The target was a bacterial mismatch-specific DNA-glycosylase.

Target sequence: MFSRSSLSEVILADAIRPRLRLVFCGTALGTVAARKRAYYAGPGNAFYETLWRIGMTPRRLQPAEYPELLEYGIGLTDICKTRSGSDQEVGRGAFDVERLTALLEENRPGWIAFNGKNSASGAFGHPVDYGPQAERFAGVAAFVLPSTSGAARRYWDIAHWQELARLV

Starting minibinder: PAGHPSAKMSPSDALSMLGRQLENGVSPETLAERVERARALFSPANFAELLRRFEAMLREWARRQ

Modelled complex:
């Protein structure tokens, strides 16, 4: 049974239910996303455009529409639920690997896809490379993606996102 | 609140997603498996329409190969 105090400190609830084909996990909500109470709502974040481009949604969703992802078999969480900001501002001390583990054990999605190396390396406890992981996380197949918050950078490449779409 | 169950996925929405997946290199065999696993997301009539239109999409794709 989860502690009531732990739940009361959550900034934005997970979008999840049992047996989704895919759950995305970032580090934490960005500042704008927390204010708007919508995942990946920060300016310039390519998450919704990328999902549409790779065929995971029928249109480019607005951030406030993120609950609709559940109807497409997609869930959303973060490794830190109690802070917001950049990865550096949140800090690894706020990562809750036990909560993420329990979430996956309870819901058993087909895949967990980390939106960025920071959350992935935090979850696994060691450095990781992009792509499908040989190592499962909490019994769930894992994939590490280049973060959509970095999509404007010259060397960001959608190819790993496309590879995820071929596998899930 | 007692909202209606979300509407089951429309054939047009599903075909839009399948088409982009096909363009991104997902094989027809994998897509057919995904369509079958998604049966519960559709009414029976909508699933029949989806299958008919999906098969037409694959025939057109194959013609272009």
């Amino acid at each position: 049974m989860f502690s009531r105090s732990s739940l009361s400190e959550v900034i934005l609830a997970d979008a999840i239910r049992p047996r989704l084909r895919l759950v995305f996990c970032g580090t934490a909500l960005g500042t704008v996303a927390a204010r708007k109470r919508a995942y990946y709502a920060g300016p310039g974040n390519a998450f919704y455009e990328t999902l549409w481009r790779i065929g995971m949604t029928p249109r480019r969703l607005q951030p406030a529409e993120y609950p609709e992802l559940l109807e497409y078999g997609i869930g959303l969480t973060d490794i830190c639920k109690t802070r917001s900001g950049s990865d550096q501002e949140v800090g690894r001390g706020a990562f809750d690997v036990e909560r993420l583990t329990a979430l996956l054990e309870e819901n058993r999605p087909g895949w967990i896809a980390f939106n960025g190396k920071n959350s992935a390396s935090g979850a696994f406890g060691h450095p990781v490379d992009y792509g499908p992981q040989a190592e499962r996380f909490a019994g769930v197949a894992a994939f590490v993606l280049p973060s959509t918050s970095g999509a404007a950078r010259r060397y960001w490449d959608i190819a790993h996102w496309q590879e995820l779409a071929r596998l899930v | 609140p007692a909202g209606h169950p979300s509407a089951k996925m429309s054939p047009s929405d599903a075909l839009s997603m399948l088409g982009r997946q096909l363009e991104n290199g997902v094989s027809p065999e994998t897509l057919a498996e995904r369509v079958e696993r998604a049966r519960a997301l559709f009414s029976p009539a909508n699933f029949a329409e989806l299958l008919r239109r999906f098969e037409a999409m694959l025939r057109e794709w194959a013609r272009r190969q």

Every structure and every shift in binding here came from a computer model, and none was measured.

## Round 1: Ser6

We begin with isoleucine in place of the binder's Ser6, which improved predicted affinity for the target. In a loop ahead of the first helix, the serine had rested against the target's Glu71 and hydrogen-bonded to it. Isoleucine had no hydroxyl to offer and only grazed that glutamate. The contacts didn't explain the gain, but Ile6 was carried forward.

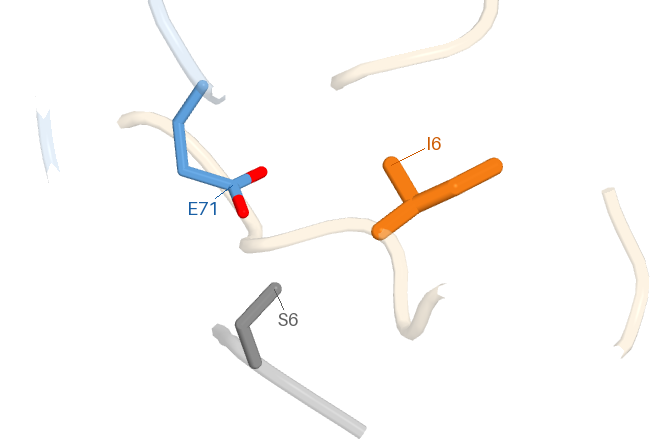
Isoleucine (new, orange) in place of Ser6 (old, gray), beside the target's Glu71 (blue). Throughout, dashed lines are the polar contacts of just the one model drawn; only those that persist from model to model count as bonds in the text.

## Round 2: Met17

With isoleucine in place of Met17, modelled binding moved sharply downward from the best design so far. From the binder's first helix, methionine had lain across the target's Gly55, Met56, Thr57, Pro58 and Tyr72. The variant could not be placed reliably on the target. Isoleucine is greasy too, but shorter and branched near the backbone, so it probably couldn't follow that surface.

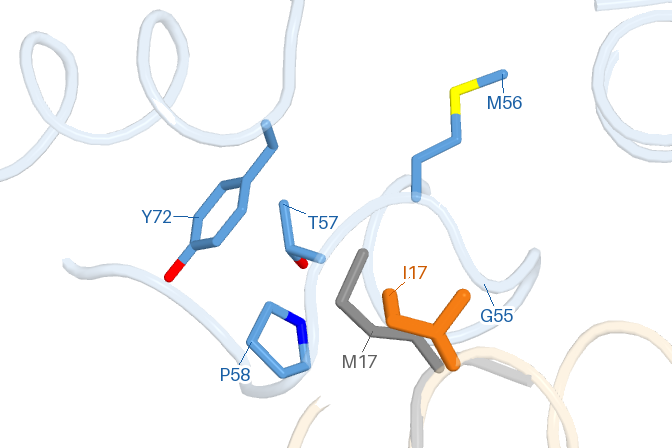
Isoleucine in place of Met17, with the target's Gly55 to Pro58 and Tyr72.

## Round 3: Pro5 and Arg20

With leucine in place of Pro5 and proline in place of Arg20, the binder was predicted to hold the target far less firmly. Pro5, in the loop, had merely brushed the target's Glu71, while Arg20, in the first helix, had leaned on Trp52 and Arg53. No trustworthy complex emerged. Proline tends to break a helix, which made it the natural suspect, although this round couldn't separate the two changes.

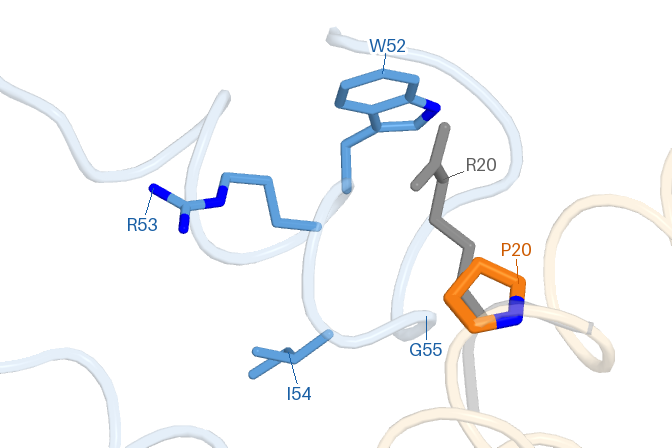
Proline in place of Arg20, overlaid on the earlier pose near the target's Trp52 to Gly55.

## Round 4: Arg20

Phenylalanine in place of Arg20, on its own, was a large predicted setback. The model no longer settled on a way to dock the binder. You might expect a ring to suit the target's Trp52, but arginine offers a slender, flexible chain with a polar tip, and a rigid ring apparently couldn't stand in for that.

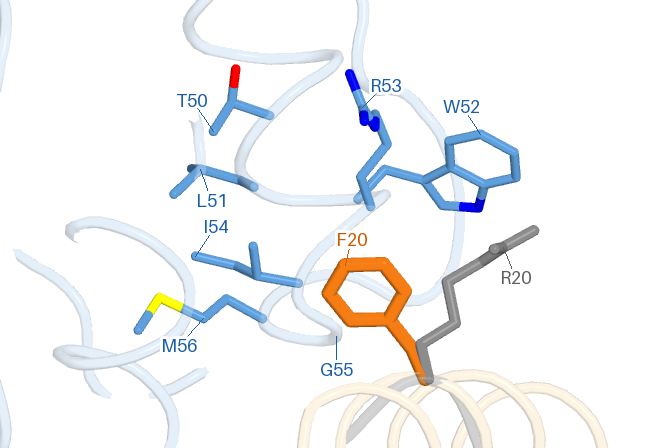
Phenylalanine in place of Arg20, overlaid on the earlier pose beside the target's Thr50 to Met56.

## Round 5: Asn24

Relative to the best design so far, methionine in place of Asn24 made the computed interaction weaker. This first-helix asparagine had hydrogen-bonded to the target's Gln162 and to the backbone of Arg53. Methionine gave up those bonds and nestled against Ile54 and Gln162, while its backbone kept a bond to Arg166.

Elsewhere, the binder's Ser16 lost a hydrogen bond to the backbone of the target's Pro58, and Met17 lost touch with Tyr72. Greasy contact seemed a poor trade for the amide's bonds.

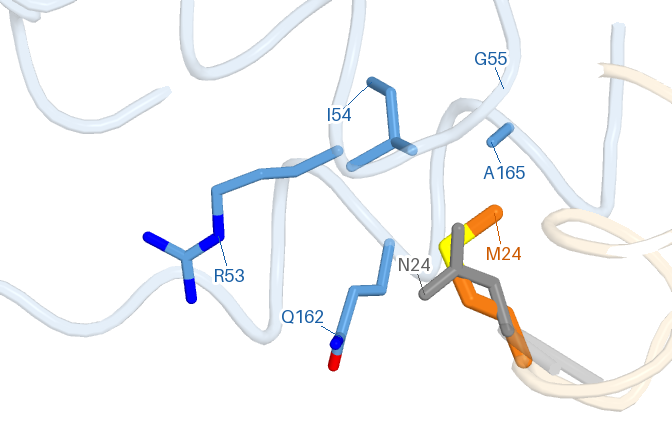
Methionine in place of Asn24, among the target's Arg53, Ile54, Gly55, Gln162 and Ala165.

## Round 6: Arg34

Alanine in place of Arg34 greatly weakened predicted affinity. Reaching from the binder's second helix, arginine had hydrogen-bonded to the backbone of the target's Ala165, Arg166 and Val168. The target's last helix ends there, and helix ends expose carbonyl oxygens that welcome a positive group. Alanine had neither the reach nor the charge, which may be why its placement was uncertain.

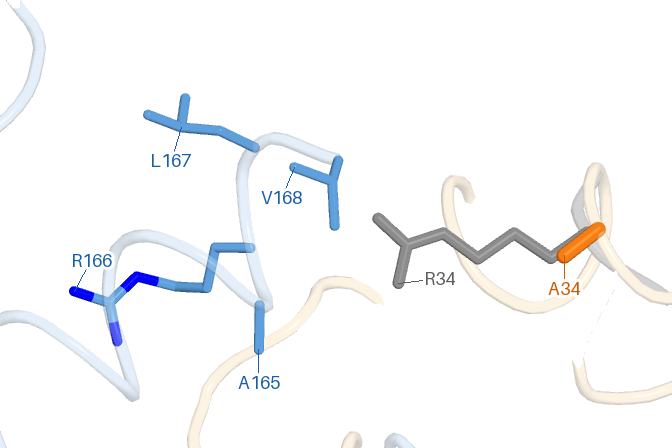
Alanine in place of Arg34, overlaid on the earlier pose by the target's Ala165 to Val168.

## Round 7: Ile6 and Gln21

After asparagine in place of Ile6 and valine in place of Gln21, modelled binding fell steeply. Ile6 had only skimmed the target's Glu71, whereas Gln21, in the first helix, had sat against Gly55 and hydrogen-bonded to its backbone. The variant had no dependable docked structure. Valine's side chain cannot make that bond and is less at home in a helix, but either change could have contributed.

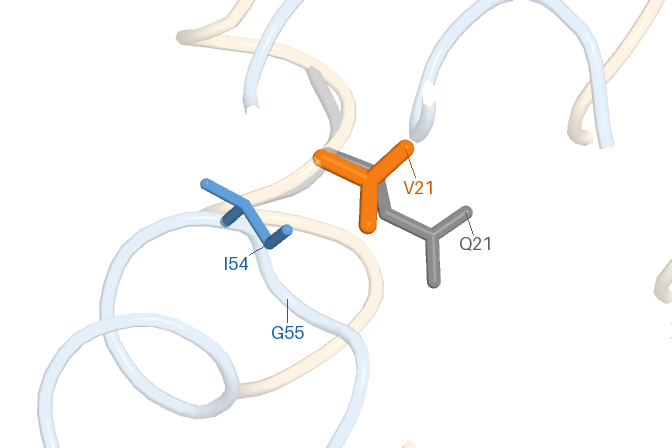
Valine in place of Gln21, overlaid on the earlier pose next to the target's Ile54 and Gly55.

## Round 8: Met17

With leucine in place of Met17, the binder's predicted hold on the target was much looser. Methionine's spread over the target's Gly55 to Pro58 and Tyr72 gave way to an uncertain placement. Leucine is comfortable in helices, yet it fared as poorly as isoleucine. What the two lacked was a long, unbranched chain, so shape probably mattered more than greasiness alone.

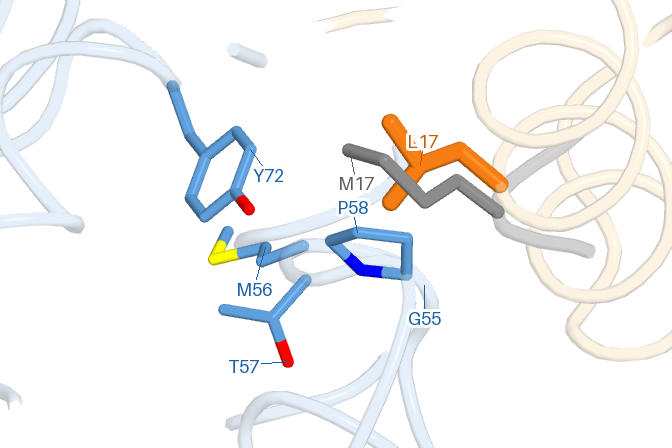
Leucine in place of Met17, against the target's Gly55 to Pro58 and Tyr72.

## Round 9: Arg34

Glutamate in place of Arg34 amounted to a major setback in the model, which found no convincing complex. Arginine had donated hydrogen bonds to the backbone of the target's Ala165, Arg166 and Val168. Glutamate would bring negative oxygens toward carbonyl oxygens, with nothing to donate. Together with alanine, it suggested that this site needed a positive donor.

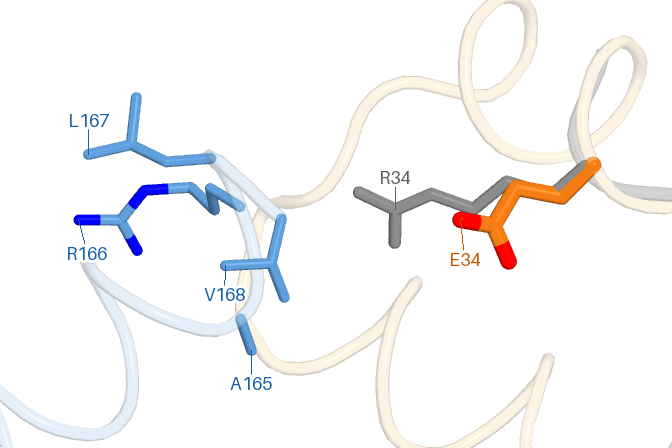
Glutamate in place of Arg34, overlaid on the earlier pose by the target's Ala165 to Val168.

## Round 10: Asp13

Compared with the best design so far, proline in place of Asp13 made the predicted interaction far weaker. Aspartate, early in the first helix, had rested on the target's Pro58, and the variant could not be positioned with any certainty. That modest contact hardly explained so large a drop. Proline may have disturbed the start of the helix that carried much of the interface.

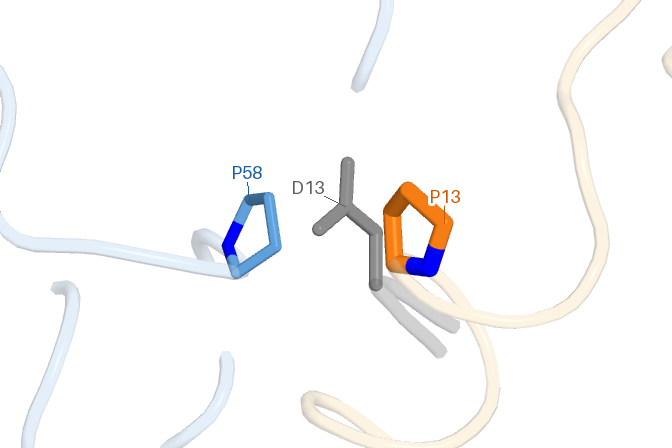
Proline in place of Asp13, near the target's Pro58.

## Round 11: His4 and Pro5

Tyrosine in place of His4, together with isoleucine in place of Pro5, improved predicted affinity. Both sat in the binder's opening loop. Histidine had made no lasting contact, but tyrosine settled against the target's Arg21, Met56, Tyr72 and Ile74, a largely hydrophobic patch suited to a big ring. Pro5 had just reached Glu71, and isoleucine made no persistent contact.

The binder's Lys8 also gained a salt bridge to the target's Glu71, and Met9 met Pro58. Meanwhile, Asp13 and Ser16 let go of Pro58, and Met17 left Met56. The ring's contacts were a plausible source of the gain, but removing proline could also have freed the loop. Both changes were kept.

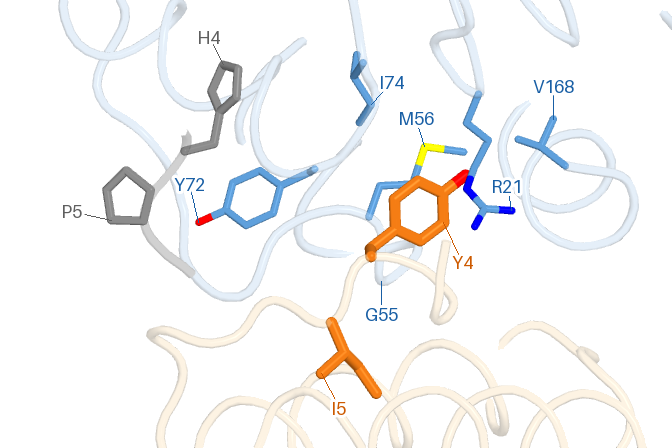
Tyrosine in place of His4 and isoleucine in place of Pro5, with the target's Arg21, Met56, Tyr72 and Ile74.

## Round 12: Ile6 and Arg20

Following leucine in place of Ile6 and alanine in place of Arg20, computed binding moved far downward. By now, Ile6 lay against the target's Glu71 and Tyr72, while Arg20 touched Trp52 and hydrogen-bonded to the backbone of Trp52 and Thr57. The variant had no reliable position. Cutting arginine back to a methyl group looked the more drastic change, though the pairing left the blame unsettled.

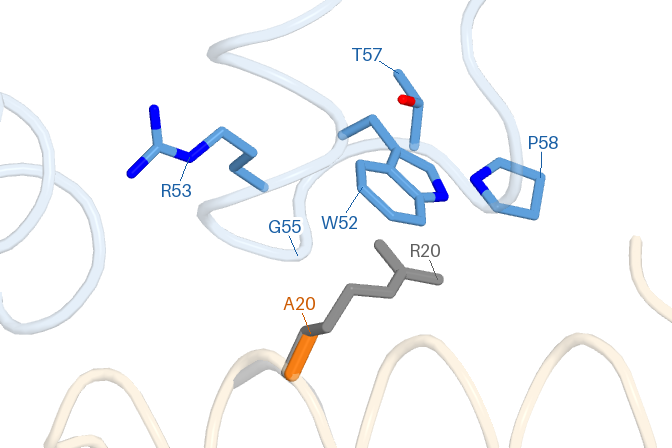
Alanine in place of Arg20, overlaid on the earlier pose with the target's Trp52, Arg53, Gly55, Thr57 and Pro58.

## Round 13: Arg34

With lysine in place of Arg34, the binder was predicted to hold the target more firmly. In the best design so far, arginine had hydrogen-bonded only to the backbone of the target's Val168, and sat close to the like-charged Arg21. Lysine bonded to the backbone of Ala165, Arg166 and Val168, and lay along Arg166. Unlike alanine and glutamate, it kept a positive donor, and its compact tip may have fitted the helix end with less repulsion.

The whole pose shifted too. The binder's Asp13 and Ser16 returned to the target's Pro58, Ser16 with its hydrogen bond, while Tyr4 came away from Arg21, Met56 and Tyr72. Lys34 was carried forward.

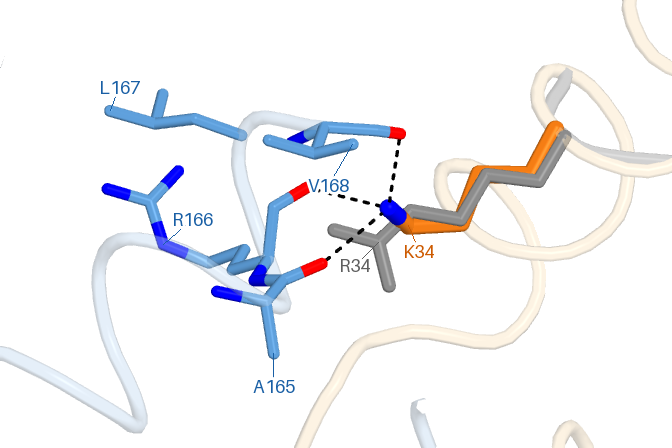
Lysine in place of Arg34, at the target's Ala165 to Val168.

## Round 14: Arg20

Tyrosine in place of Arg20 was a severe predicted setback. Arginine had been lying against the target's Trp52, Arg53 and Gly55, and with tyrosine the model couldn't dock the binder convincingly. This echoed phenylalanine: even with a hydroxyl, a ring seemed unable to replace arginine's reach, flexibility or charge.

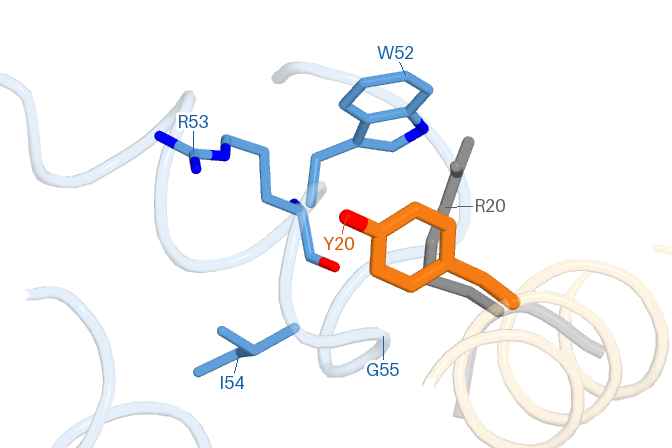
Tyrosine in place of Arg20, overlaid on the earlier pose near the target's Trp52 to Gly55.

## Round 15: Ala7

Against the best design so far, proline in place of Ala7 made the modelled interaction neither appreciably stronger nor weaker. Neither residue kept any contact with the target. Proline was probably tolerated because this was a loop position away from the interface, but the change was not adopted.

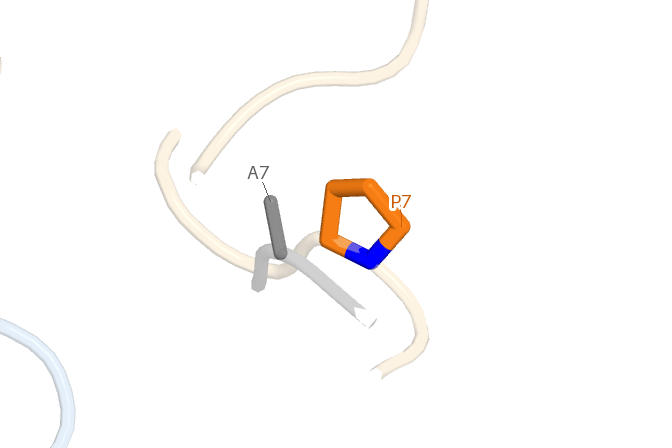
Proline in place of Ala7, with no target residue close enough to draw.

## Round 16: Ala7 and Ser16

Proline in place of Ala7, now with glutamate in place of Ser16, left predicted affinity about where it was. Position 7 again stayed clear of the target. In the first helix, glutamate kept serine's contact with the target's Pro58 but lost the hydrogen bond to its backbone. Since the proline alone had been neutral, that bond appeared dispensable. Neither change was kept.

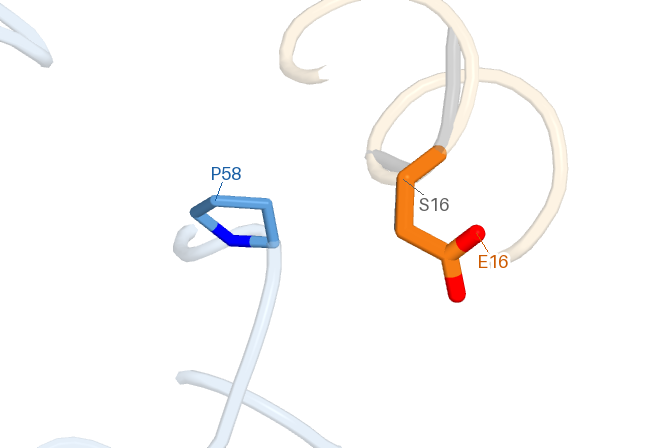
Glutamate in place of Ser16, beside the target's Pro58.

## What the target asked of a binder

The best design overall came from round 13 and carried Tyr4, Ile5, Ile6 and Lys34. Its modelled interface was a confident one, and it was predicted to bind far better than the starting design.

Final sequence: PAGYIIAKMSPSDALSMLGRQLENGVSPETLAEKVERARALFSPANFAELLRRFEAMLREWARRQ

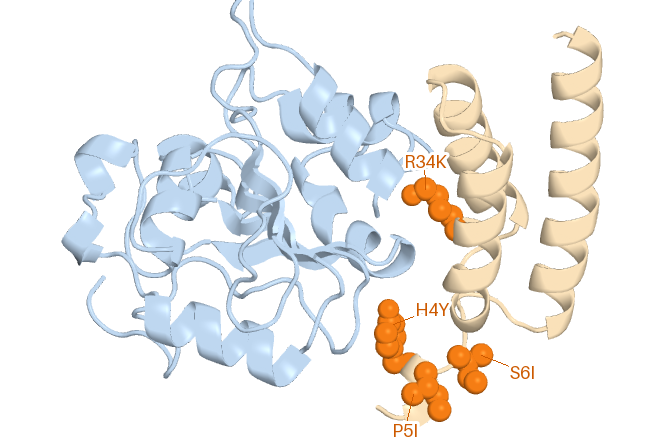
The final complex, with the target in pale blue, the binder in pale orange and the changed side chains as orange spheres.

So, what did the predictions favor? First, a helix laid along the target's Trp52 to Pro58, with a long, unbranched methionine at binder position 17 and arginine at 20. Polar amides at 21 and 24 hydrogen-bonded to the target's backbone, though Gln21 was never changed alone. Second, a positive donor at 34, preferably lysine in this setting, for the end of the target's last helix, where the binder's Arg37 also bonded to Val168.

Around that core, the binder's Met9 touched the target's Tyr72, Val26 touched Arg166, and Asp13 and Ser16 touched Pro58. The predictions also favored bulkier, more hydrophobic residues across loop positions 4 to 6, although these were not among the final interface contacts. Positions 7 and 16 tolerated the changes tried.

The things to avoid, by these predictions, were branched side chains at 17, aromatic rings at 20, methionine at 24, a small or acidic residue at 34, and proline in the first helix.